The target is a non-specific serine/threonine protein kinase from Pentapetalae, possibly a single domain of it.

Target sequence: MISIQVLDQVTNHFSDNNVSGRGGFGIVYKGELHDGTLVAVKRMKSDAMGTKGMKEFRAEIEVLTKVRHRHLVALLGYCIDGNDRLLVYEYMQQGTLSQHLFDWRGLQFHPLSWKQRVSIALDVGRGVEYLHTLAQQSFIHRDLKSANILLDDDLRAKVADFGLVKIVLKGKYSVDTRLAGTFGYLPPEYAGENFHVPLFFFFIF

Starting nanobody, numbered sequentially like the target: EVQLVESGGGLVQAGESLRLSCAASGSISSLSPMGWYRQPPGKQREGVAAILGYNFTMYAESVKGRFAISKANAKNTVYLQMNSLRPEDTAVYYCKVVEGGTEYWGQGTQVTVSS

Here is the predicted structure of the unmutated complex.
Amino acid sequence: MISIQVLDQVTNHFSDNNVSGRGGFGIVYKGELHDGTLVAVKRMKSDAMGTKGMKEFRAEIEVLTKVRHRHLVALLGYCIDGNDRLLVYEYMQQGTLSQHLFDWRGLQFHPLSWKQRVSIALDVGRGVEYLHTLAQQSFIHRDLKSANILLDDDLRAKVADFGLVKIVLKGKYSVDTRLAGTFGYLPPEYAGENFHVPLFFFFIF
Amino acid sequence: EVQLVESGGGLVQAGESLRLSCAASGSISSLSPMGWYRQPPGKQREGVAAILGYNFTMYAESVKGRFAISKANAKNTVYLQMNSLRPEDTAVYYCKVVEGGTEYWGQGTQVTVSS
Repeated sequence: MISIQVLDQVTNHFSDNNVSGRGGFGIVYKGELHDGTLVAVKRMKSDAMGTKGMKEFRAEIEVLTKVRHRHLVALLGYCIDGNDRLLVYEYMQQGTLSQHLFDWRGLQFHPLSWKQRVSIALDVGRGVEYLHTLAQQSFIHRDLKSANILLDDDLRAKVADFGLVKIVLKGKYSVDTRLAGTFGYLPPEYAGENFHVPLFFFFIF
Repeated sequence: EVQLVESGGGLVQAGESLRLSCAASGSISSLSPMGWYRQPPGKQREGVAAILGYNFTMYAESVKGRFAISKANAKNTVYLQMNSLRPEDTAVYYCKVVEGGTEYWGQGTQVTVSS
């Protein structure tokens, strides 16, 4: 766990100049460690920190401490200090996939080439496949969308936002029907427990 | 709420340069998409240049090599350097920023290039 004083220092006192993103979840700050390493410091809003928000905060930490993959965003640390809940990630310099797709699609630009879109889809597919092939449990990402895919400076993708991930012990349990509904555009084989997330992601693209 | 004000437009001769500025009234996140569009007389608004993420830039083919987009996050400002201007670059130029999923547009600045 990282102290709030360290996070205050590396974000230049949570300066507005260090804000890299904003949303309903809270604010993401760009931070820089002493060695020049860039980090993303996600500071959760108090409104998001009700019972559901605390469950999602804990789930994020639980999932990301159990997994490591080049196509899953790395959790580097977290902070709990009074009412503050902060998550520290590797910095993804090119932002979200949705920023590259949705915001420009109707304005004559296609910022991502076909080759780049295929590469990103494969990166995402590999990350999700890893989550489903862990030996003792499966992790079901219940909110896989372009806003939860982050891009590095080479436009390679990592999956983020694990606060809604369902942990399923192999051989023990039925999956939440709302999770199945969230993937309502999936091919029928998804309901058979060996789903094809790379194919589903390509279809959405 | 974000308000955008463009400046730097005007009347110039072909071959000359202009630098457009777009200042934002509120804090803009450093990874927010920013860009320039233009509306030539009697035509639809068209994309000119955009900067996404840290430094991913895009340009319309008609301006590639002549125009350069940049930003100064500390000043909440995005720039368009327009070199080797041609009469066909005559248009109203608009700044766009996407912050928190919402699109914000400036009022536009006129650029007129005489032959």

All structures and effects described here are computed predictions for the binding interface, not measurements.

## Mutant 1: L31N

The L31N mutant's predicted affinity is lower than that of the parent sequence. In the parent, L31 of CDR1 rests against target S20, and their backbones share a hydrogen bond. Asparagine is similar in size but polar, and may suit this spot less well, although the mutant gives no reliable pose to inspect.

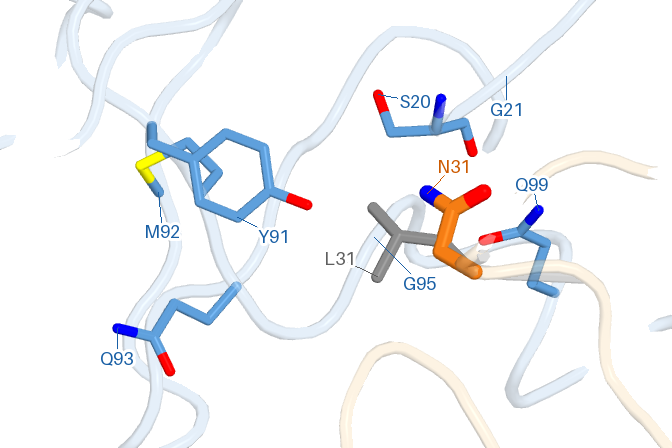
L31N overlaid on the parent pose near target S20 and Y91, with the old side chain gray, the new one orange and target residues blue. The close-ups each come from a single predicted structure, whose polar contacts are dashed; only those that persist from model to model count as bonds in the text.

## Mutant 2: S29K

With S29K in place, predicted binding is far weaker than for the parent sequence. The small CDR1 serine lies against target V19, S20 and G21. The mutant cannot be placed with confidence, but a long, positive lysine could crowd this stretch or be repelled by target R22.

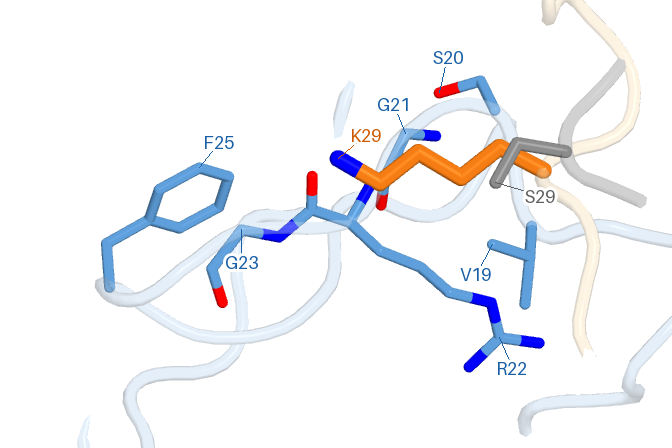
S29K overlaid on the parent pose, beside target V19, S20, G21 and R22.

## Mutant 3: F56H

F56H strengthens predicted binding. In CDR2, F56 touches target H100 and L155. Histidine keeps those contacts, adds target P111 and forms a hydrogen bond to H100. The gain probably comes from a ring that still packs well but also carries nitrogens able to pair with a polar neighbor. This mutant becomes the parent sequence.

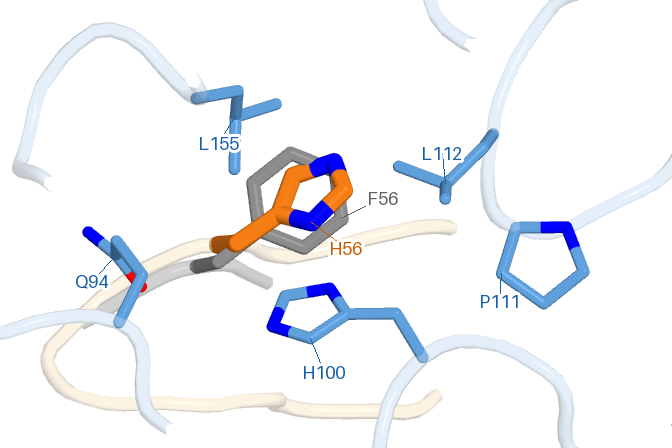
F56H with target H100, P111 and L155.

## Mutant 4: L52I/H56F/M58D

When introduced together, L52I/H56F/M58D severely impair modelled binding, and no dependable pose emerges. In the parent's CDR2, L52 meets target H100, W104 and P111, while M58 lies against target F109 and P111. H56F removes the side chain that bonds to H100, and M58D brings a charge to a nonpolar surface. Either could be costly, but the three effects cannot be separated here.

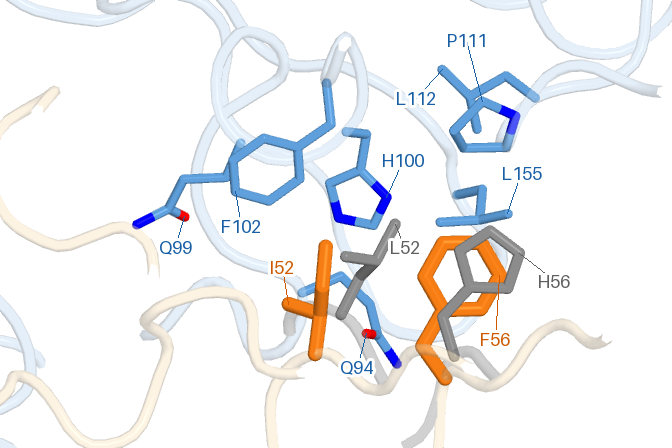
H56F and L52I overlaid on the parent pose, near target Q99, H100, P111 and L155.

## Mutant 5: S29A/G53E/Y54L

For S29A/G53E/Y54L, computed binding deteriorates sharply relative to the parent sequence. Binder S29 adjoins target S20 and G21, G53 grazes target Q93, Q94 and H100, and Y54 uses its backbone to hydrogen-bond with Q93 and Q94. Replacing glycine with glutamate might distort CDR2 and disturb those bonds. With three mutations and an uncertain pose, that remains conjecture.

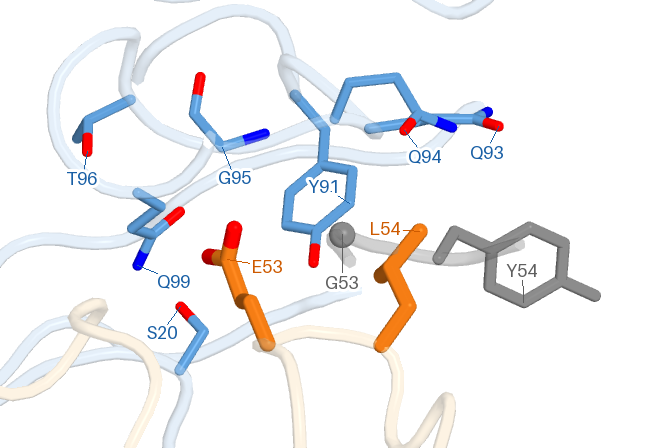
Y54L and G53E near target Y91, Q93 and Q94.

## Mutant 6: L52A

If L52A is introduced, binding is expected to weaken. The binder's leucine occupies the space beside target H100, W104 and P111. No trustworthy pose is obtained, but alanine's lone methyl group is presumably too short to fill it.

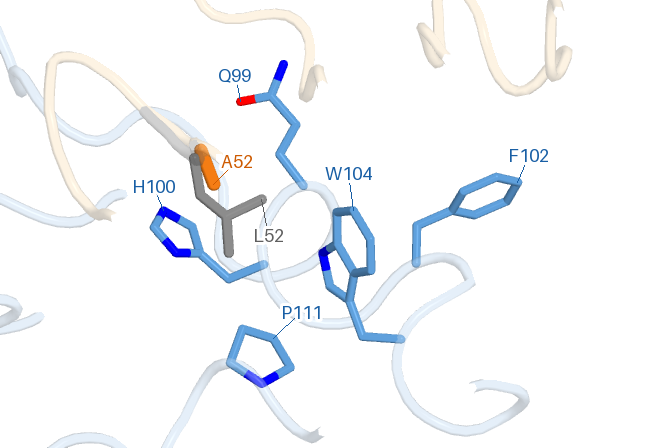
L52A with target H100, W104 and P111.

## Mutant 7: Y54E

The Y54E mutant has a higher predicted affinity than the parent sequence. Binder Y54 lies against target Q93, with backbone hydrogen bonds to Q93 and Q94. Glutamate preserves all of this and adds a salt bridge with target K30 and a hydrogen bond to target Y91. A carboxylate suits these hydrogen-bond donors, which likely outweighs the loss of a hydrogen bond between binder S27 and target R22. Y54E is carried forward.

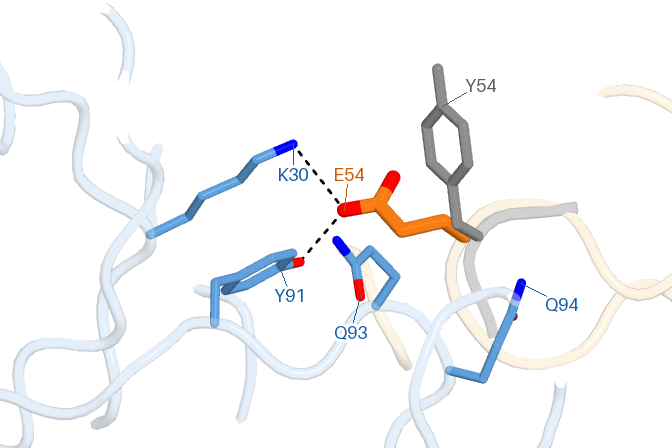
Y54E with target K30, Y91, Q93 and Q94.

## Mutant 8: L31N

With L31N in the updated parent sequence, predicted binding is weaker. This time a pose is available. Asparagine still touches target S20 and gains a backbone hydrogen bond to target Q99, but the backbone pairing with S20 is gone. The new bond apparently does not make up for that anchor.

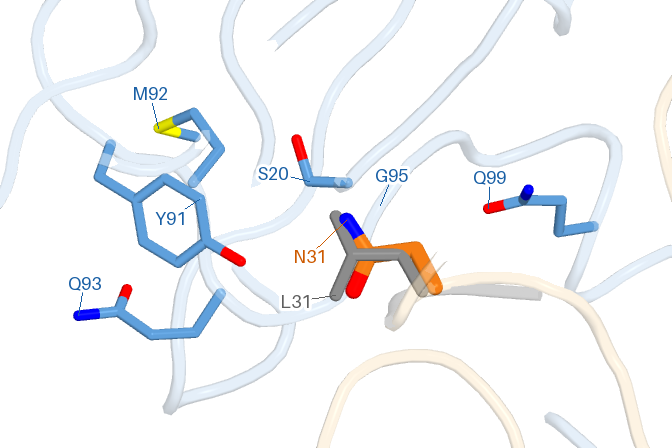
L31N with target S20, G95 and Q99.

## Mutant 9: M34F

M34F leaves computed binding essentially as it is. Methionine and phenylalanine alike only brush target W104 from this CDR1 position. Elsewhere, binder S30 gains a hydrogen bond to the backbone of target V19, while binder S27 loses one to the backbone of target D16, and these shifts may cancel. The parent keeps M34.

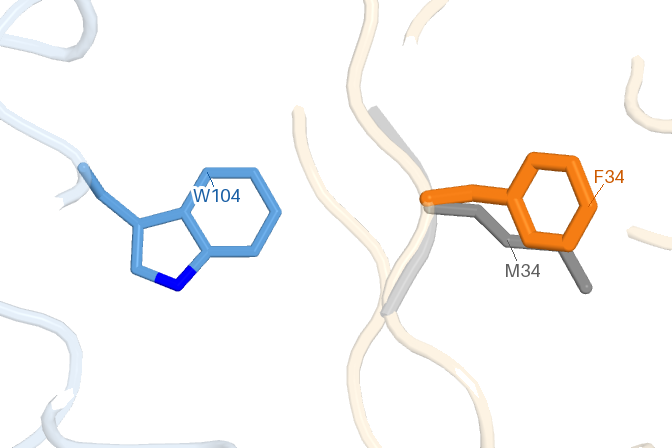
M34F beside target W104.

## Mutant 10: S27Y/L31P/V98S

Introducing S27Y/L31P/V98S greatly impairs predicted binding and leaves the pose unresolved. In the parent, S27 bonds to the backbone of target D16, L31 pairs with target S20, and V98 of CDR3 has no consistent partner. Proline lacks an amide hydrogen and restricts the backbone, so it could disrupt the S20 pairing. The bulky tyrosine or the CDR3 mutation may contribute as well.

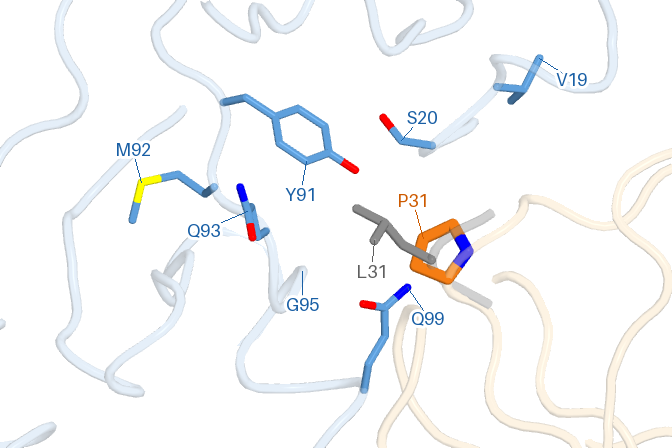
L31P near target V19, S20 and Y91.

## Mutant 11: G53A

For G53A, modelled binding deteriorates steeply. Binder G53 makes only glancing contact with target Q93 and Q94, and the mutant has no convincing pose, so contacts do not explain the loss. CDR2 may need a backbone conformation that favors glycine, or lack room for even a methyl group. This also offers a possible reason for the result with G53E in mutant 5.

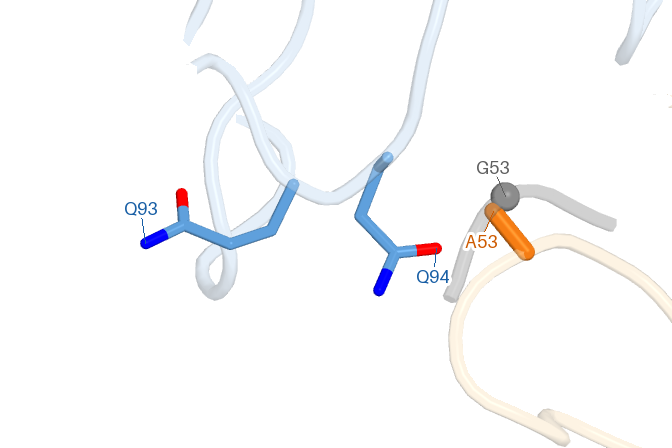
G53A beside target Q93 and Q94.

## Mutant 12: S30I

If S30I is introduced, binding is predicted to improve. In the parent, S30 of CDR1 shares a backbone hydrogen bond with target V19. Isoleucine retains it while nestling against target N18, V19, S20 and K30, and binder L31 now reaches target Y91. The larger nonpolar side chain seems to cover surface that serine leaves unused. S30I joins the parent sequence.

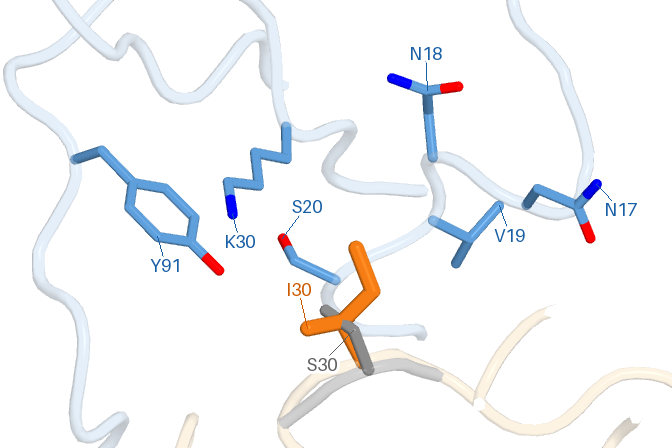
S30I with target N18, V19, S20 and K30.

## Mutant 13: L31D/G53L/Y59D

The L31D/G53L/Y59D mutant's computed affinity is far below the parent's, and its pose is uncertain. Aspartate replaces the leucine lying against target S20 and Y91, leucine replaces the glycine beside target Q93 and Q94, and another aspartate replaces Y59, which only skims target F109. The loss fits the sensitivity already seen at binder positions 31 and 53, though it cannot be assigned to any one mutation.

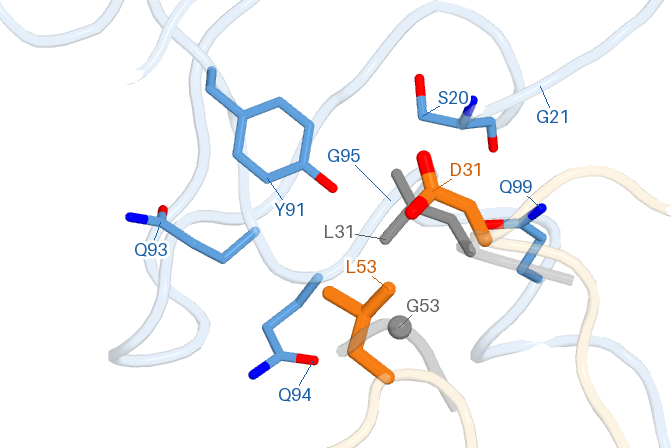
L31D and G53L overlaid on the parent pose, near target S20, Y91, Q93 and Q94.

## Mutant 14: L52I

With L52I in place, predicted binding is about the same as for the parent sequence. Isoleucine keeps contact with target H100 and P111 and exchanges W104 for Q99. Taken with L52A, this suggests that nonpolar bulk matters more here than the exact branching. The parent is unchanged.

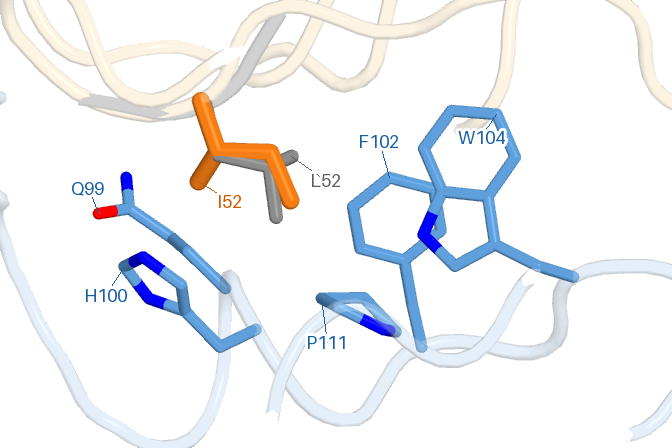
L52I with target Q99, H100, W104 and P111.

## Mutant 15: L31N

L31N weakens modelled binding in the current parent too. Asparagine gives up the backbone pairing with target S20 and the contacts with S20 and Y91, instead touching target G95 and making a backbone hydrogen bond to Q99. Binder V98 gains contact with target F102, but binder Y37 and A60 lose target L107 and F109, respectively. Leucine plausibly keeps CDR1 seated against S20, with consequences across the interface.

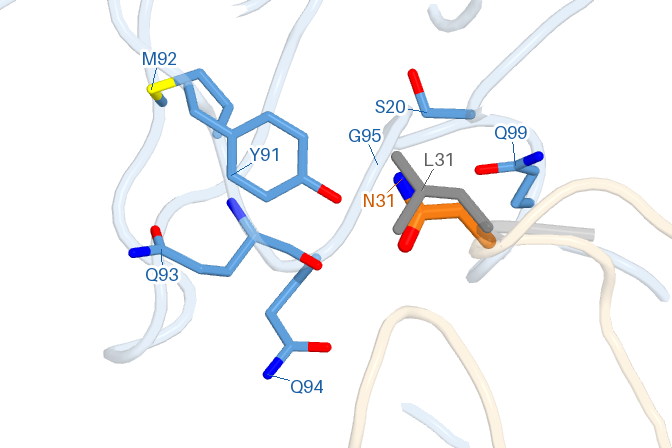
L31N with target S20, Y91, G95 and Q99.

## Mutant 16: S27T/L52I/M58T

Together, S27T/L52I/M58T improve predicted binding. Binder T27 touches target D16 without serine's hydrogen bond, I52 again meets target Q99, H100 and P111, and T58 keeps methionine's contacts with target F109 and P111. Binder S29 also loses a hydrogen bond to target R22, so the contacts offer no clear reason for the gain. Since L52I alone changes little, the benefit probably involves one or both threonines, perhaps in concert with I52. All three mutations are kept.

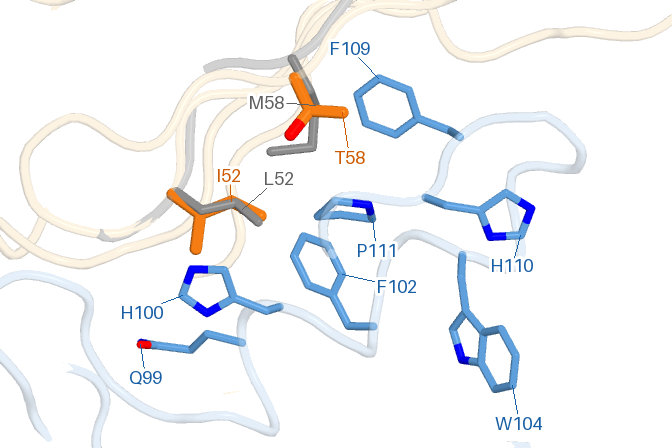
L52I and M58T with target Q99, H100, F109 and P111.

## What the target favors

The best design is mutant 16, which carries S27T/S30I/L52I/Y54E/F56H/M58T. It has a confidently modelled interface and is predicted to bind far better than the starting nanobody.

Final sequence: EVQLVESGGGLVQAGESLRLSCAASGTISILSPMGWYRQPPGKQREGVAAIIGENHTTYAESVKGRFAISKANAKNTVYLQMNSLRPEDTAVYYCKVVEGGTEYWGQGTQVTVSS

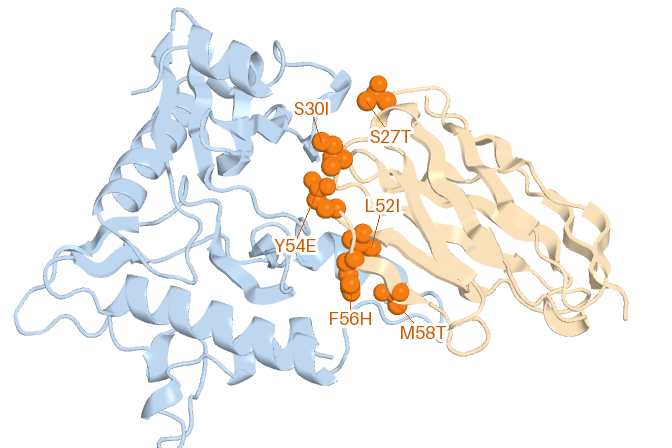
The whole final complex, with the target pale blue, the binder pale orange and side chains that differ from the start as orange spheres.

In CDR1, the predictions favor backbone pairing with target V19 and S20, supported by nonpolar I30 and L31, with a small residue at position 29. In CDR2, they favor a bulky aliphatic side chain at 52, glycine at 53, glutamate at 54 facing target K30 and Y91, and histidine at 56 bonding to target H100. Uncharged methionine or threonine at 58 suits target F109 and P111. In CDR3, binder K96 and E99 form modelled salt bridges with target D103 and R22, although no mutant tests them.

The predictions argue against lysine at binder position 29, asparagine at 31, shortening 52 to alanine and adding a side chain at 53. Proline or aspartate at 31 and aspartate at 58 also look unfavorable, but that evidence comes only from combined mutations.